# Designing a minibinder against a Tc1-like transposase DDE domain

The target was a Tc1-like transposase DDE domain-containing protein from Cytophagales.

Target sequence: MLLTLWVCGLIELYFADEVGFTQQPYVPYGWQKKHHPLLLPARTTTKRLNPLGLLRLDNHLTVYPSEKAFIVDSLTHFVQQGHPKPVTIVLDNSPIHRCQLVYNQLASWEEQDMYLFFLPAYSPHLNPIEILWRFIKYRWLKKVHYLSWSRLRKAIFAIIKSFGQEYRIDFTDLQSKNILQFNSA

Starting binder: NDDDALKKLAKLVLKFLKLFFKYNYAVHFDKDASKESLKKMYDKMQEVFDEILEFLKKNGFKILELLLLQ

This is the structural model for those sequences.
Amino acid sequence: MLLTLWVCGLIELYFADEVGFTQQPYVPYGWQKKHHPLLLPARTTTKRLNPLGLLRLDNHLTVYPSEKAFIVDSLTHFVQQGHPKPVTIVLDNSPIHRCQLVYNQLASWEEQDMYLFFLPAYSPHLNPIEILWRFIKYRWLKKVHYLSWSRLRKAIFAIIKSFGQEYRIDFTDLQSKNILQFNSA
Amino acid sequence: NDDDALKKLAKLVLKFLKLFFKYNYAVHFDKDASKESLKKMYDKMQEVFDEILEFLKKNGFKILELLLLQ
Repeated sequence: MLLTLWVCGLIELYFADEVGFTQQPYVPYGWQKKHHPLLLPARTTTKRLNPLGLLRLDNHLTVYPSEKAFIVDSLTHFVQQGHPKPVTIVLDNSPIHRCQLVYNQLASWEEQDMYLFFLPAYSPHLNPIEILWRFIKYRWLKKVHYLSWSRLRKAIFAIIKSFGQEYRIDFTDLQSKNILQFNSA
Repeated sequence: NDDDALKKLAKLVLKFLKLFFKYNYAVHFDKDASKESLKKMYDKMQEVFDEILEFLKKNGFKILELLLLQ
């Protein structure tokens, strides 16, 4: 239903999720238990970046950095930017998205034509923004970016800024399959 | 005229979204919701969605053609 309305140009549809970045590079699960990390020693740091992303399947991305990243404040700012169409935000069913602070804002966001849709439990793989996070972490970020926090942070924001241009993901198969499934109801 | 048609479509879309949000919220957060009340919510939501599809079809907009454009 939602994807059909989006393809028809009747709504805006965003897939939202938080992501964490640290200077610790990816290590395959089997290696974490049996081997010392040998490839790149992670620098010890307390610095993290925990942005909120709002992804459209046409490769449009809006990001709220972690310094401002209460989801309530970010979504309130997002709806206030003025959208020509009603907005739906797809979220996973995690407790942080279902908290009292989010609940208290639902009516105010609805008055501004923004609606939250919660994915079923145990269905994070249905949120295509998880594909984006994997591409950033494991394909587009390189080992040289992890040499300092400054380099890593700059690389993350450069990728985000260039998303839809230099950095792209093809969501066409997901769009086609989901649209057909929704119309069979 | 075209302006009246667009206003009617916009109203149907907002009506659907309010019903869809209400249904989705009840499924996830309303522990007191019965299967019968959820079924009624779903059926009303589906009815409005079908009105949107029929409105688009009547005004020369083919949903199947959009779904087949890849």

All structures and binding effects described here were computed, not measured.

## The first helix and the far end of the second

The first mutant combined N24V and H28N in helix 1. Both original residues hydrogen-bonded to the backbone of target F118, and H28 also bonded to target N93. Predicted binding dropped, and no reliable pose emerged. Valine's side chain cannot hydrogen-bond and asparagine is shorter than histidine, so either may have loosened this anchor.

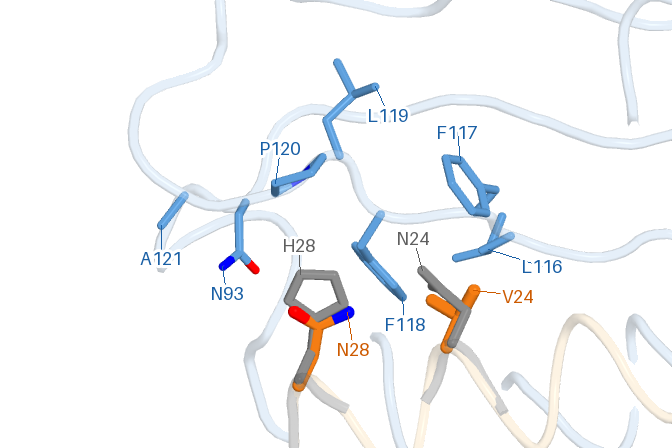
H28N and N24V laid onto the starting pose near target N93 and F118, with old side chains gray, new ones orange and target residues blue. Throughout, dashed lines are the polar contacts of just the one model drawn; the text follows the consensus of the predictions, so the two can differ.

L67I and Q70G changed the binder's C-terminal end, where neither residue had a lasting target contact. According to the prediction, this mutant bound about as well as the template, still the starting design. I67 only grazed target C8, suggesting that this end contributed little.

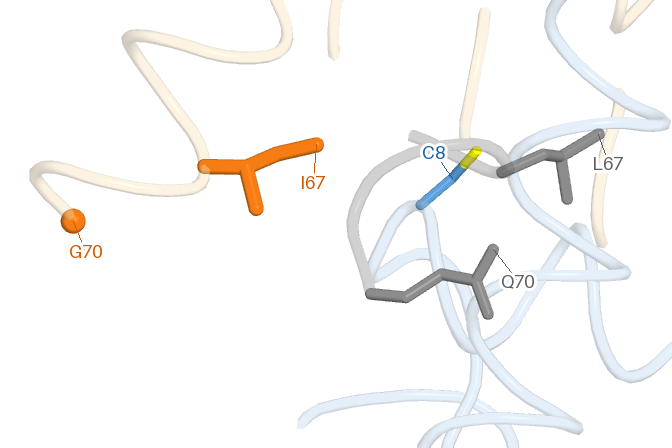
L67I and Q70G with target C8, the old binder laid onto the new pose.

L17V and F29M altered helix 1, where L17 lay against target I11, P86 and Y115, and F29 against target R98 and F118. The mutant behaved as the template's equal in the model. V17 kept only Y115, while M29 touched R98 and Y103. Both remained hydrophobic, which may have sufficed.

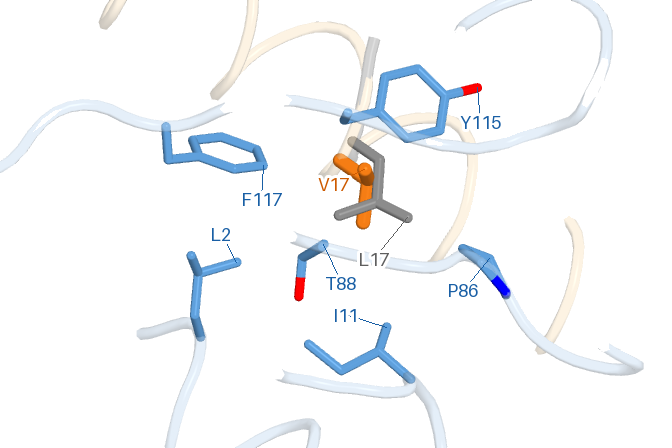
L17V with target I11, P86 and Y115.

K18S replaced a lysine resting on target Y115, and Q46E a helix 2 glutamine that brushed target M1. Following these mutations, predicted binding was reduced, with no trustworthy pose to inspect. Lost packing or added negative charge might have been responsible.

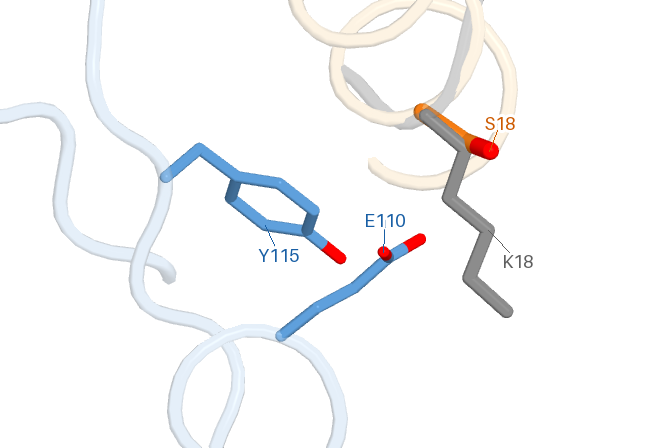
K18S laid onto the template's pose near target E110 and Y115.

## Around target E110

A10M changed a binder alanine with no stable contact, and F21R a phenylalanine lying on target Y115 and L116. Modelled binding rose sharply, and this mutant became the template. M10 reached target P86, while R21 lay against target F117 and formed a salt bridge with E110. Arginine can pack with its stem and pair charges with its tip, which plausibly suited this site, though M10 may have shared the credit.

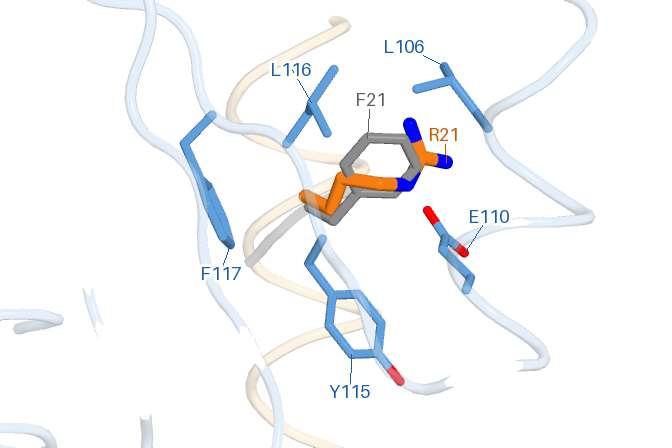
F21R with target E110, Y115, L116 and F117.

R21F removed that salt bridge, and F29S replaced a ring touching target N93, R98 and F118. The prediction put this mutant below the template. F21 sat on target L106 and F117, and S29 hydrogen-bonded to target Y103. That bond apparently could not make up for the lost charge pair, the lost ring, or both.

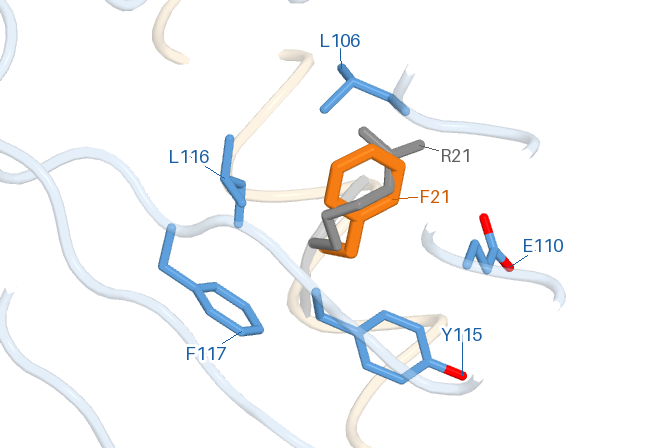
R21F with target L106, E110 and F117.

Q46R and K62L lay in helix 2, where Q46 skimmed target M1 and K62 had no regular partner. The mutant was modelled as equivalent to the template. R46 also only skimmed M1 and L62 found no partner, so both positions seemed peripheral.

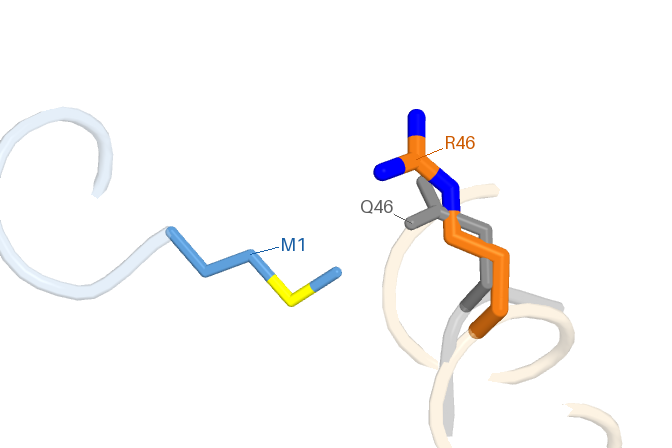
Q46R with target M1.

Y25H replaced a binder ring on target Y103 and L106, and F49Y one on target M1, T4 and L5. Computed binding was essentially unaltered. H25 touched L106 and F118 and hydrogen-bonded to the target's L116 backbone, while Y49 kept M1 and L5. Gains and losses may have balanced.

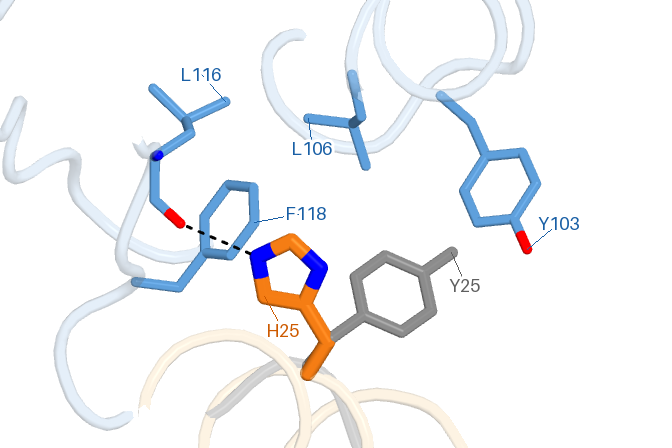
Y25H with target Y103, L106, L116 and F118.

R21Q changed the binder's partner for target E110, and Q46L the glutamine near target M1. Binding held steady in the model, so the template stayed. Q21 hydrogen-bonded to E110 and the target's L116 backbone, and L46 settled on M1. A neutral hydrogen-bond donor could apparently stand in for the salt bridge, unless L46 masked a loss.

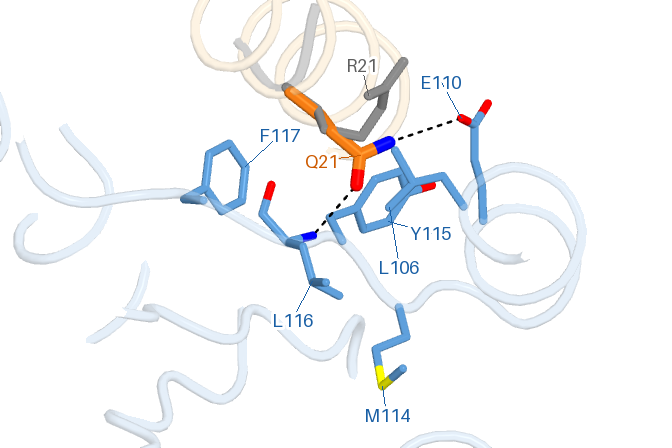
R21Q with target E110, Y115, L116 and F117.

M10V shortened the side chain on target P86, and R21L replaced the arginine paired with target E110. This mutant was predicted to bind far worse than the template. V10 no longer held P86, and L21 touched E110 and Y115 but could not hydrogen-bond through its side chain. Together with the phenylalanine and glutamine mutants, this suggested a preference for a donor at 21, although the position was never changed alone.

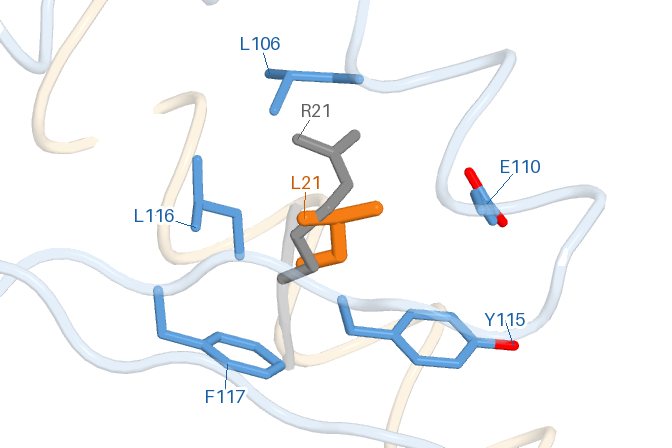
R21L with target E110, Y115 and F117.

## Target D113 and the target's N-terminal helix

L14R replaced a helix 1 leucine on target P86 and Y115, and M45Y a helix 2 methionine on target M1. The mutant behaved as an improved binder in the model and became the template. R14 kept P86 and formed a salt bridge with target D113, while Y45 stayed on M1. The new charge pair was the likelier cause, though it was not tested separately.

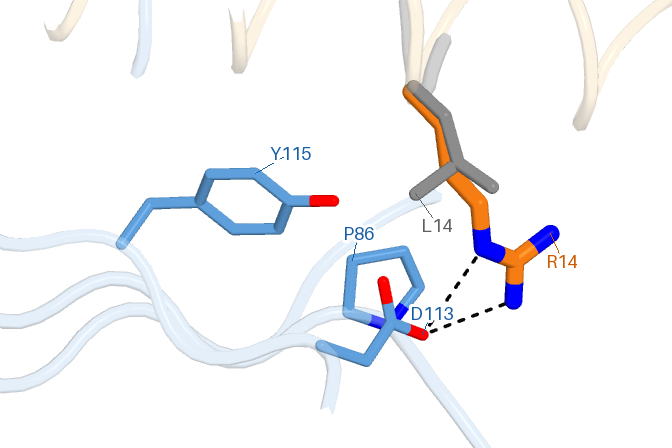
L14R with target P86, D113 and Y115.

K18R, F49L and F61E came next. K18 now rested on target E110, F49 covered target M1, T4 and L5, and F61 had no lasting contact. Predicted binding was about the same. R18 grazed E110 and Y115, L49 kept only M1, and E61 stayed clear. A ring at 49 therefore seemed dispensable.

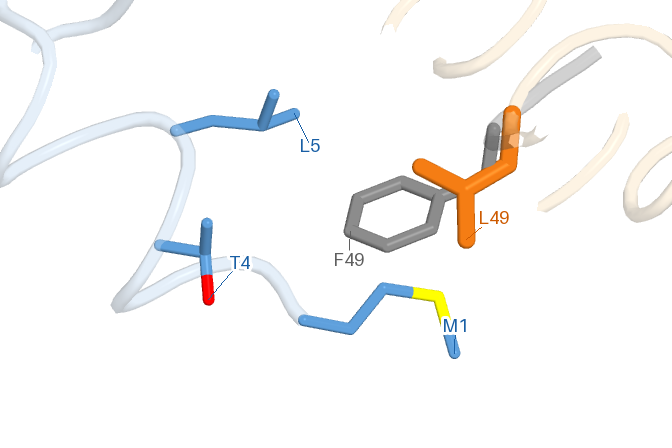
F49L with target M1, T4 and L5.

F29L and F49M removed the binder rings on target N93, R98 and F118 and on target M1, T4 and L5, respectively. Modelled binding again held steady. L29 retained R98 and F118, and M49 retained L5, so medium-sized hydrophobic residues appeared adequate. Binder H28 lost its bond to the F118 backbone, hinting that this bond was not essential.

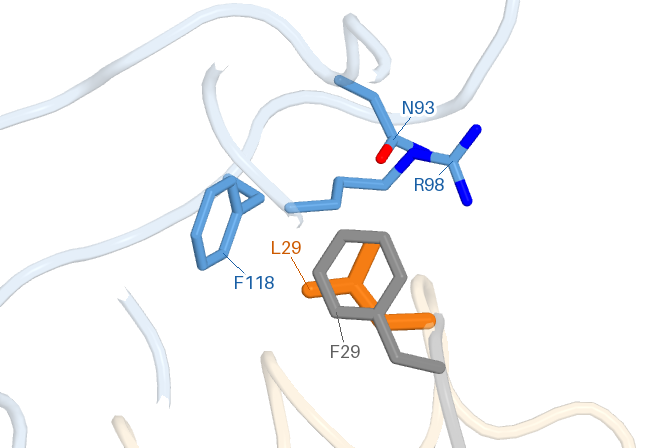
F29L with target N93, R98 and F118.

F20Y changed a binder ring on target L2 and F117, Y25A removed one on target Y103 and L106, and K40R altered a helix 2 residue without steady contacts. The mutant was predicted to bind better and became the template. Y20 added target M1, A25 only brushed L106, and R40 remained uninvolved. Binder R21 and F29 now touched L106 and Y103, respectively. Trimming Y25 may have let these neighbors settle in, but the gain could not be assigned to one mutation.

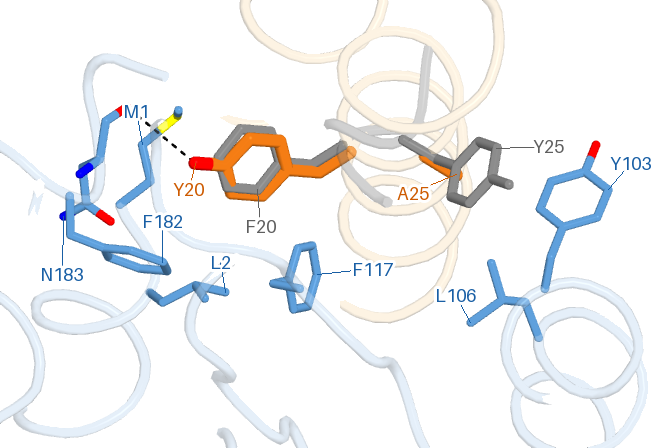
F20Y and Y25A with target M1, L2, Y103, L106 and F117.

F49Y revisited the ring on target M1, T4 and L5, alongside E65V at a helix 2 position with no regular contact. The model rated this mutant on a par with the template. Y49 gave up T4 and V65 gained nothing, so the added hydroxyl seemed to offer little.

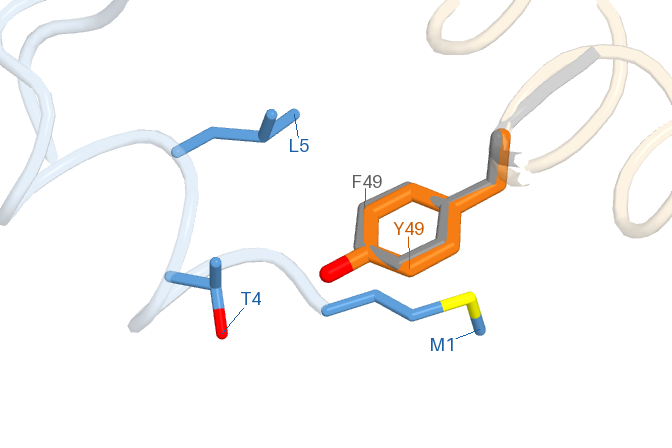
F49Y with target M1, T4 and L5.

Q46R, at the glutamine grazing target M1, was then paired with F49Y at that same neighboring ring. Predicted binding was largely unaltered. R46 leaned on M1 and Y49 kept M1 and L5, again suggesting a tolerant patch.

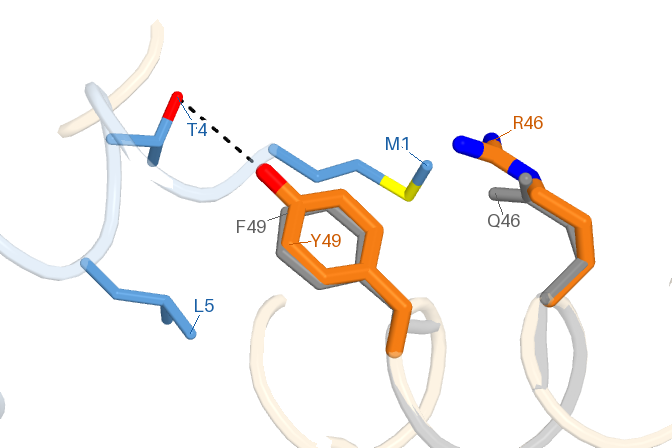
F49Y and Q46R with target M1, T4 and L5.

## What the target wants from a binder

The best design carried A10M, L14R, F20Y, F21R, Y25A, K40R and M45Y. It had a confidently modelled interface and was predicted to bind far better than the start.

Final binder: NDDDALKKLMKLVRKFLKLYRKYNAAVHFDKDASKESLKRMYDKYQEVFDEILEFLKKNGFKILELLLLQ

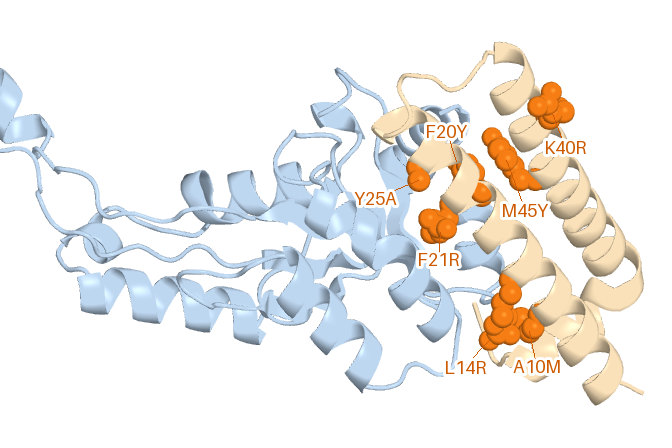
The final complex, with the target pale blue, the binder pale orange and side chains that differ from the start as orange spheres.

Helix 1 carried most of the interface. The predictions favored long polar side chains facing the target's acids: arginine at binder position 14 for D113, and arginine or glutamine at 21 for E110. They also favored methionine at 10 on target P86, tyrosine at 20 on target M1, L2 and F117, and retaining N24 and H28 beside the target's F118 backbone. Binder L9, V13, F16 and L17 supplied hydrophobic packing, while alanine sufficed at 25.

Positions 29 and 49 accepted several medium or large hydrophobic residues, and Y45 helped F49 cover the target's N-terminus. Mutations near the binder's C-terminus made little predicted difference.

The predictions argued against a purely hydrophobic residue at 21, whether paired with valine at 10 or serine at 29, against N24V with H28N, and against K18S with Q46E. Because mutations always came in groups, these preferences are firmer for the combinations than for any single residue.